The surface this antibody Fv covered on its target, a ClpX-type ZB domain-containing protein from an Actinomycetota bacterium, had three parts: an acidic helix under the heavy chain, a neighboring hydrophobic patch under light CDR1, and a loop running into a second helix, also under the light chain. All structures and binding outcomes here were computed, and none came from an assay.

Target: MSRRKDFGDESRTCSFCGKAQREVNRLVAGAGVGLFICDQCIDLCKEILDEESADPARPIDLPEAPIEQAIQRMVALHRSRQQVDREAAVAVRALRDRGVTWSRIGQALGMTKQSAWERYSGEE

Starting Fv: VH: QVQLQQSGAELVKPGASVKLSCKASGYTFTVHKMHWVKQRPGQGLEWIGEIRPANDKTNYNQIFEGKATLTVDKSSTTAYLQLSSLTSEDSAVYYCARDRAFQQAYDYWGQGTSVTVSS VL: DIVMTQSPSSLTVTAGEKVTMTCKSSQSLFFRLLQRILLTWYQQIPGQPPKLLIYWASTRDSGVPDRFTGSGSGTDFTLTISSVQAEDLAVYYCQNSIPHSSTFGVGTKLELK

This is the structural model for those sequences.
Amino acid sequence: MSRRKDFGDESRTCSFCGKAQREVNRLVAGAGVGLFICDQCIDLCKEILDEESADPARPIDLPEAPIEQAIQRMVALHRSRQQVDREAAVAVRALRDRGVTWSRIGQALGMTKQSAWERYSGEE
Amino acid sequence: QVQLQQSGAELVKPGASVKLSCKASGYTFTVHKMHWVKQRPGQGLEWIGEIRPANDKTNYNQIFEGKATLTVDKSSTTAYLQLSSLTSEDSAVYYCARDRAFQQAYDYWGQGTSVTVSS
Amino acid sequence: DIVMTQSPSSLTVTAGEKVTMTCKSSQSLFFRLLQRILLTWYQQIPGQPPKLLIYWASTRDSGVPDRFTGSGSGTDFTLTISSVQAEDLAVYYCQNSIPHSSTFGVGTKLELK
Repeated sequence: MSRRKDFGDESRTCSFCGKAQREVNRLVAGAGVGLFICDQCIDLCKEILDEESADPARPIDLPEAPIEQAIQRMVALHRSRQQVDREAAVAVRALRDRGVTWSRIGQALGMTKQSAWERYSGEE
Repeated sequence: QVQLQQSGAELVKPGASVKLSCKASGYTFTVHKMHWVKQRPGQGLEWIGEIRPANDKTNYNQIFEGKATLTVDKSSTTAYLQLSSLTSEDSAVYYCARDRAFQQAYDYWGQGTSVTVSS
Repeated sequence: DIVMTQSPSSLTVTAGEKVTMTCKSSQSLFFRLLQRILLTWYQQIPGQPPKLLIYWASTRDSGVPDRFTGSGSGTDFTLTISSVQAEDLAVYYCQNSIPHSSTFGVGTKLELK
């Protein structure tokens, strides 16, 4: 009898501020992209857009960030990719729970049954 | 051109309440959050909370929950800070400050309102 | 809660000297949505409200003299005044300006001899 991988300890986080679901009132999922935005970040986006509309002559583009902040941006991109990878694994697990075979998952992803199992099964 | 004009000094008794005002002009009142900051004599700055005039949404420093209430009147472009159950610890200068959301900084400050709680 | 620690509490220097003061945060202040470090510096001249000096750790506000330089990353930040002038006598506050919650450092007082 195979044992399911334990994905239960990885909480979803806001892709825009990093807060966990328990630290915010709502996380909203981006359809088809595996990204999340929290209510606090939605509010901030609205505030920025409202200020821009009130003063449209102000530039909305950021000048090139200093090196230290550019490094932090690179780190944030790396972490966002990791979250997208985890959401893909959650989607695969949900299909497995519904009886979809590794062969069918592999074909859909353009990989072999064995490659799909190795990437997504964990200790199954 | 942007101005935040605060109400005058207050001398109040312990246990009373006071409502301070901050009249904003020179910009579209609803598009910037208003913050309130406390400064006791000879002490540093302490963030009380913020209010978004467009929808009255507030966020408070937890130590001021139950003490401070932030409101706005959009028709008069005025922000208010109400302090309740006053004690000597509430004697301070209170500032209003406008933010800029993209910079996350307070670009304009009122002149401050002195509150003195006397026995 | 993010704790902001400033040091030293006061500095006494000669006019024209270079001054460096520090601010440490208990957590990183990098904010992904804005792609910036949300560390802000204010100057408060005695008897006046605070004035914005620097935002995003290192960006001077309009009209702030070039002698003021903000730097740092992650949790360790500095404000440097390259040649202190008489009008720079003030208390300097750093601020964690993470949206919807904020904390200030206790300030560094700058005095001239």

Numbering is sequential along each chain. Binder residues are labelled heavy or light, and unlabelled residues are the target's. Each design was made from the best so far, the baseline.

Design 1 was heavy V31T + light L33G + light R36K. Heavy Val31 had touched Asp50, Glu51 and Ala54; light Leu33 had nestled against Phe16, Cys41, Leu44 and Cys45; and light Arg36 had lain on Ala65, hydrogen-bonding to the Pro63 backbone. The prediction: a worse binder. Glycine kept only a backbone bond to Phe16, lysine lost both arginine contacts and sat near positive Arg73, and threonine lost Glu51. Uncovering the hydrophobic patch probably hurt, though no mutation was isolated.

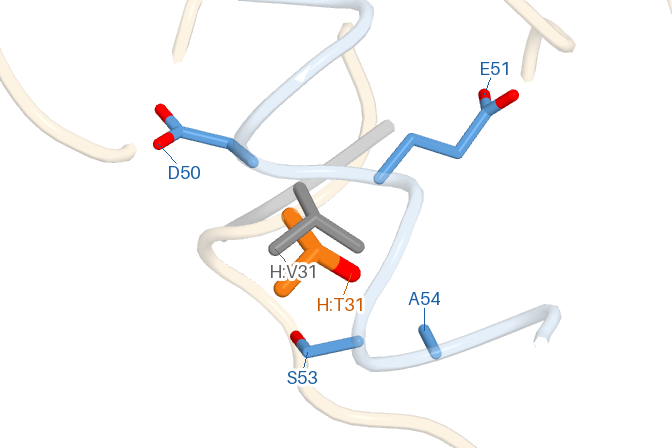
Heavy V31T beside Asp50, Glu51 and Ala54, with the old side chain gray, the new one orange and target residues blue. In every panel, a dashed line is a polar contact in that particular model; a bond that most other predictions lack is treated as absent in the text.

Design 2 was heavy F102R + light Q35G. Heavy Phe102, in CDR3, had rested on Ile48 and Leu62, while light Gln35 had touched and hydrogen-bonded to Arg73. As far as predicted binding went, the pair was highly beneficial, and it became the baseline. Arginine kept both hydrophobic contacts and added a salt bridge to Glu52, while glycine bonded to Arg73 through its backbone. A long side chain with a positive tip plausibly suited the acidic helix, and glycine may have eased the loop's fit.

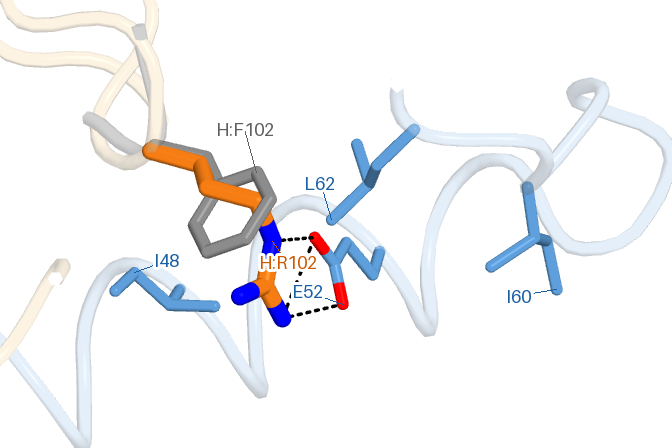
Heavy F102R with Ile48, Glu52 and Leu62.

Design 3 was heavy Q104Y + light L33Y + light T59N. Heavy Gln104 had grazed Leu44 and light Thr59 had grazed Pro63, while light Leu33 occupied the hydrophobic patch. These mutations made predicted binding weaker. Light Tyr33 met Ile48 but lost Phe16, backbone bond included, and both cysteines; the other two offered little contact. Displacement from the patch was the likeliest cause.

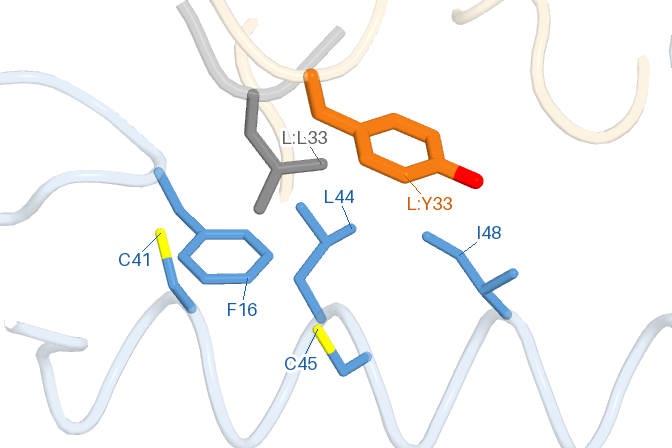
Light L33Y with Phe16, Cys41, Cys45 and Ile48.

Design 4 was heavy V31P + light I37T. The valine had lain along the acidic helix, and the isoleucine had held Gln69 through packing and a backbone bond. Against the baseline, modelled binding was roughly a tie. Proline gave up Ala54, which heavy Thr28 picked up, and threonine kept Gln69 while bonding to Gln72. Both positions seemed tolerant.

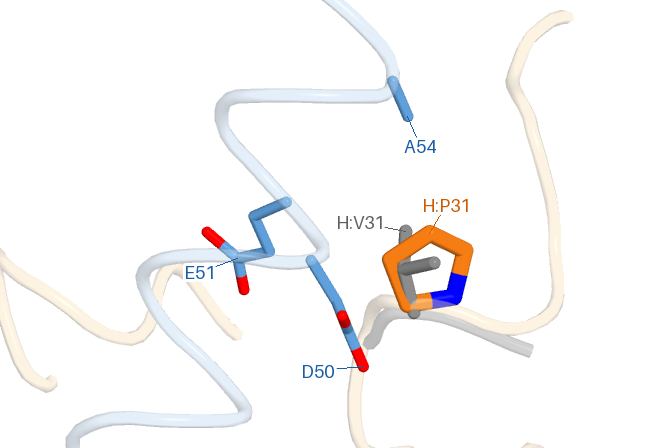
Heavy V31P with Asp50, Glu51 and Ala54.

Design 5 was heavy R100N + heavy R102L + light R36Q. Heavy Arg100 had sat near positive Arg58, heavy Arg102 had paired with Glu52, and light Arg36 had held Pro63 and Ala65. The computed verdict was an impaired binder. All three replacements merely brushed the target, and light Trp56 lost Pro63 and Gln69. Losing the salt bridge and loop contacts probably outweighed any relief from repulsion.

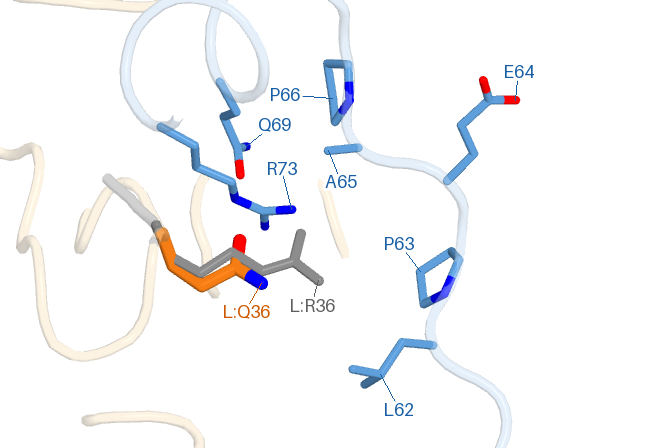
Light R36Q with Pro63, Ala65, Gln69 and Arg73.

Design 6 was light R32Y + light L33F + light G35Y. The arginine had touched Phe16 and Ala76, the leucine had sat in the patch, and the glycine had bonded to Arg73. The prediction: a much worse binder. Light Tyr32 and Phe33 actually broadened their contacts, but light Tyr35 leaned on Arg73 without the backbone bond, and heavy Arg102 lost Leu62. Bulk in place of glycine may have disturbed the loop.

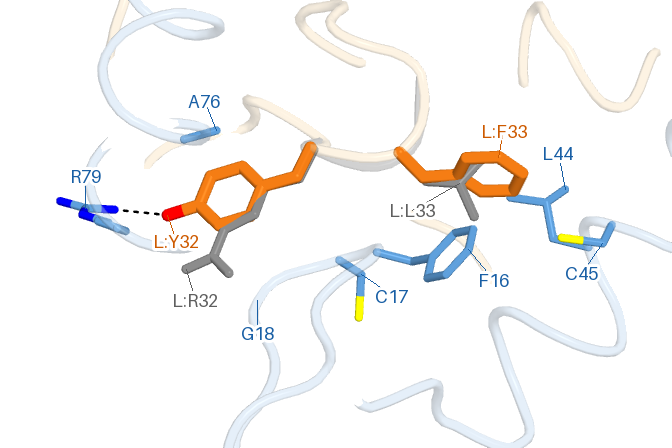
Light R32Y + light L33F with Phe16, Cys17, Leu44, Ala76 and Arg79.

Design 7 was heavy R100L + light G35S, replacing the arginine near Arg58 and the glycine bonded to Arg73. For predicted binding, the pair was detrimental. Leucine only skimmed Glu51, and serine skimmed Gln69 and Arg73 without the backbone bond. Even a small side chain might have been unwelcome at light 35, although the leucine could also have contributed.

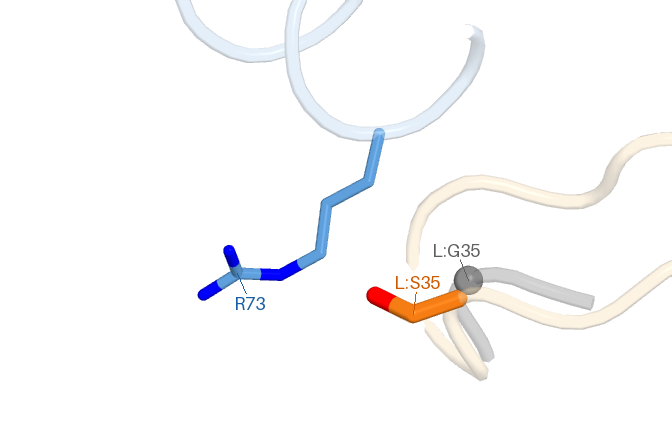
Light G35S beside Arg73.

Design 8 was light G35E + light R36Y, where glycine had bonded to Arg73 and arginine had held Pro63 and Ala65. The pair made modelled binding weaker. Yet glutamate kept the backbone bond and added a salt bridge to Arg73, while tyrosine kept the Pro63 bond. Apart from the loss of Ala65, the contacts did not explain this result.

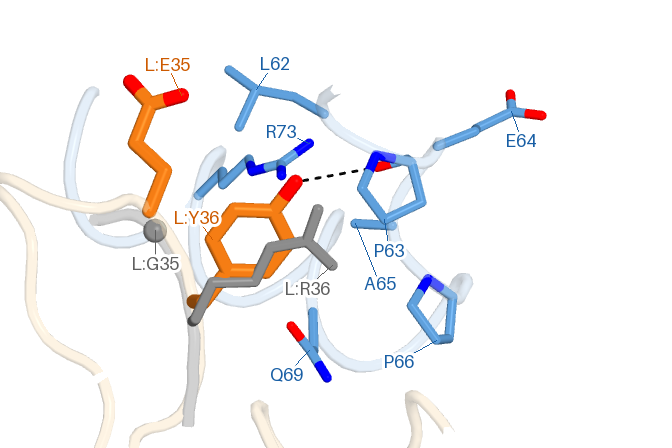
Light G35E + light R36Y with Pro63, Ala65 and Arg73.

Design 9 was light F31Y + light L33F + light I37F. Light Phe31 had touched Cys17 and Leu44, light Leu33 the patch, and light Ile37 Gln69. Compared with the baseline, predicted binding came out about even. Light Tyr31 kept the same partners, light Phe33 kept the patch and the Phe16 backbone bond, and light Phe37 spread onto Glu68 and Gln72. Phenylalanine apparently fitted at light 33, making it a less likely culprit in design 6.

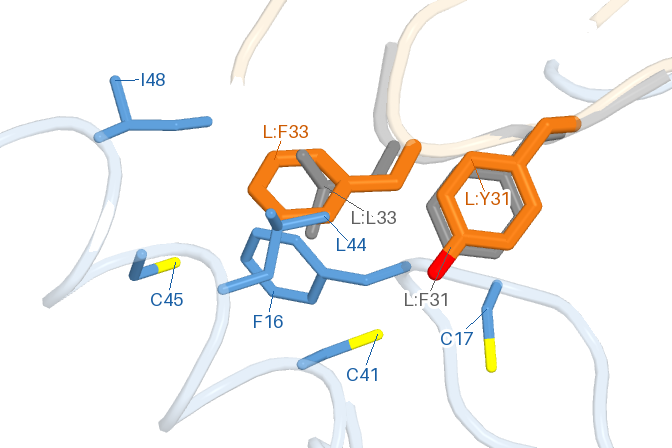
Light F31Y + light L33F with Phe16, Cys17, Cys41, Leu44 and Cys45.

Design 10 was heavy R100E + light R32W. The heavy arginine had been near Arg58, and the light one on Phe16 and Ala76. The modelled verdict was a roughly equivalent binder. Glutamate bridged to Arg58 but approached negative Glu51, so attraction and repulsion may have cancelled. Tryptophan covered Ser15 through Gly18, Ala76 and Arg79, without evident reward.

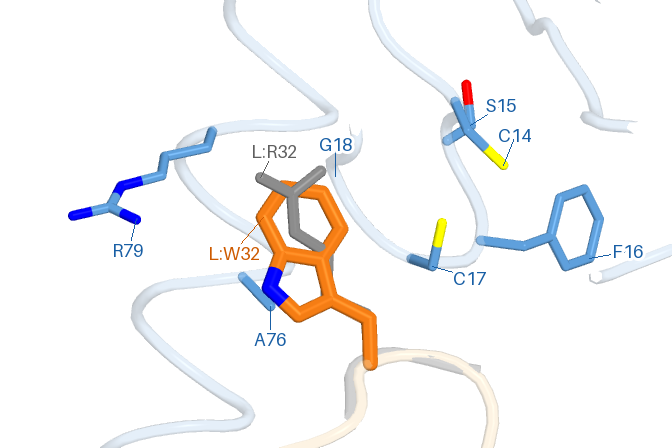
Light R32W with Ser15 through Gly18, Ala76 and Arg79.

Design 11 was heavy K33R + heavy R100Q. The lysine had formed a salt bridge with Glu47, and the arginine had neighbored Arg58. The prediction: essentially no change in binding. Heavy Arg33 preserved the bridge, while glutamine made only glancing contact with Glu51 and Arg58. Either positive residue seemed to serve Glu47, and the repulsion near Arg58 had probably cost little.

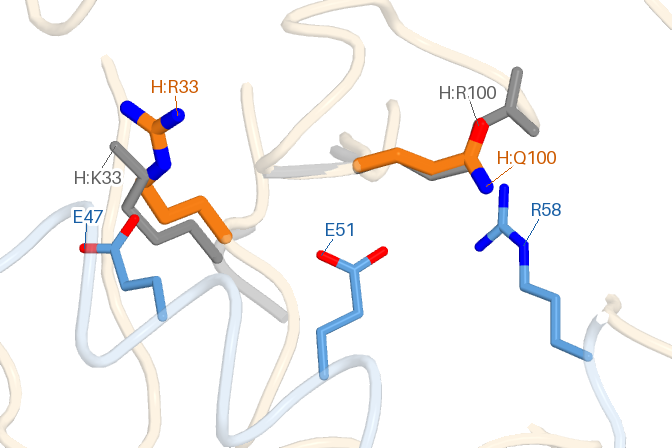
Heavy K33R + heavy R100Q with Glu47, Glu51 and Arg58.

Design 12, still built on design 2, was heavy A101S + heavy D107L + light R32P. The alanine had touched Glu47 and Ile48, with a backbone bond to Glu51; the aspartate had no lasting target contact; and the arginine had touched Phe16 and Ala76. As far as computed binding went, the combination was beneficial, and it became the baseline. Serine kept the backbone bond and added hydrogen bonds to Glu47 and Glu51, while heavy Arg100 gained a salt bridge and a hydrogen bond with Asp55. Proline rested on Cys17 and Ala76, and leucine stayed off the target. A hydroxyl plausibly suited the two carboxylates better than a methyl had, though the other mutations may have helped shape the loops.

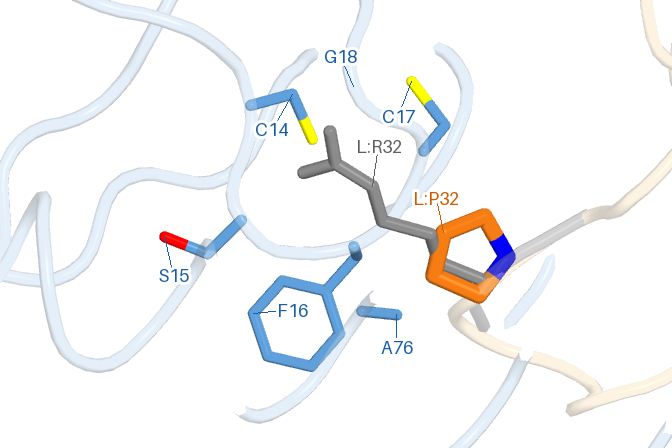
Light R32P with Phe16, Cys17 and Ala76.

Design 13 was heavy H32Y + heavy S101A + light P32R. The histidine had touched Glu51, the serine had bonded to Glu47 and Glu51, and the proline had met Cys17 and Ala76. These mutations made predicted binding weaker. Tyrosine kept Glu51 and arginine regained Phe16, but the hydroxyl's bonds vanished and heavy Arg100 released Asp55. Since heavy Leu107 remained, this suggested that the serine, the proline or both had mattered, though the tyrosine could not be excluded as a cause.

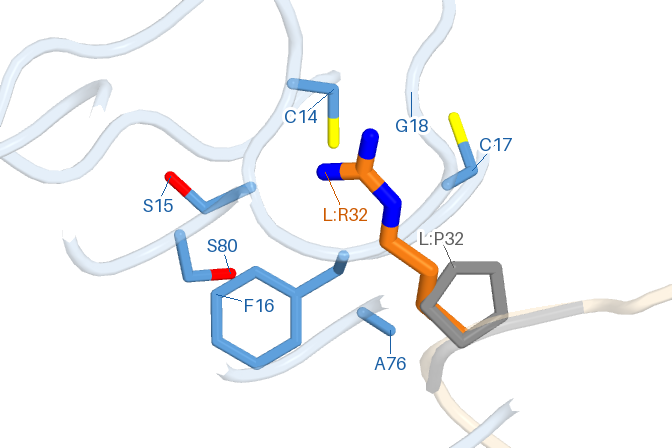
Light P32R with Phe16, Cys17 and Ala76.

Design 14 was heavy R100A + light G35M. The arginine had held Asp55, and the glycine had bonded to Arg73. In predicted binding, the advantage went to the baseline by a wide margin. Alanine lost Asp55 and only grazed Glu51, while methionine lay against Arg73 without the backbone bond. Both losses could have contributed.

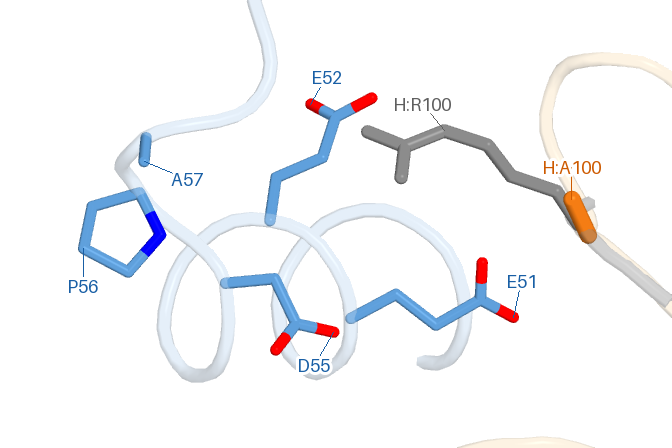
Heavy R100A with Glu51, Glu52 and Asp55.

The best overall was design 12, predicted to bind far better than the start. It carried heavy A101S + F102R + D107L and light R32P + Q35G.

Final Fv: VH: QVQLQQSGAELVKPGASVKLSCKASGYTFTVHKMHWVKQRPGQGLEWIGEIRPANDKTNYNQIFEGKATLTVDKSSTTAYLQLSSLTSEDSAVYYCARDRSRQQAYLYWGQGTSVTVSS VL: DIVMTQSPSSLTVTAGEKVTMTCKSSQSLFFPLLGRILLTWYQQIPGQPPKLLIYWASTRDSGVPDRFTGSGSGTDFTLTISSVQAEDLAVYYCQNSIPHSSTFGVGTKLELK

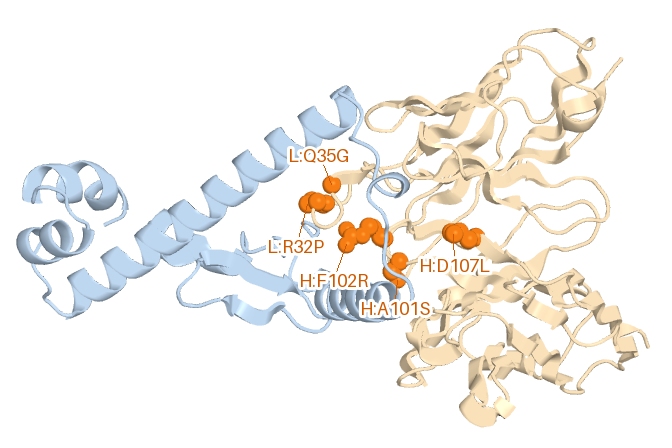
The final complex, with the target pale blue, the binder pale orange and side chains that differ from the start as orange spheres.

Along the acidic helix, the predictions favored positive charges and hydrogen-bond donors: lysine or arginine at heavy 33 for Glu47, heavy Ser101 for Glu47 and Glu51, heavy Arg102 for Glu52, and heavy Arg100 once it reached Asp55. Heavy Arg52 and heavy Lys57 paired with Asp50 and Asp43 but were never varied.

In light CDR1, they favored leucine or phenylalanine at 33, filling the hydrophobic patch with the Phe16 backbone bond intact; glycine at 35, bonded to Arg73; and arginine at 36, spanning Pro63 and Ala65. Light 37 accepted different side chains while keeping its backbone bond to Gln69, and extra aromatic contact there or at light 32 brought no evident gain.

Because mutations always came in groups, these preferences remained inferences. On that basis, the things to avoid were glycine or tyrosine at light 33, side chains at light 35, and giving up the arginines at light 36 and heavy 102.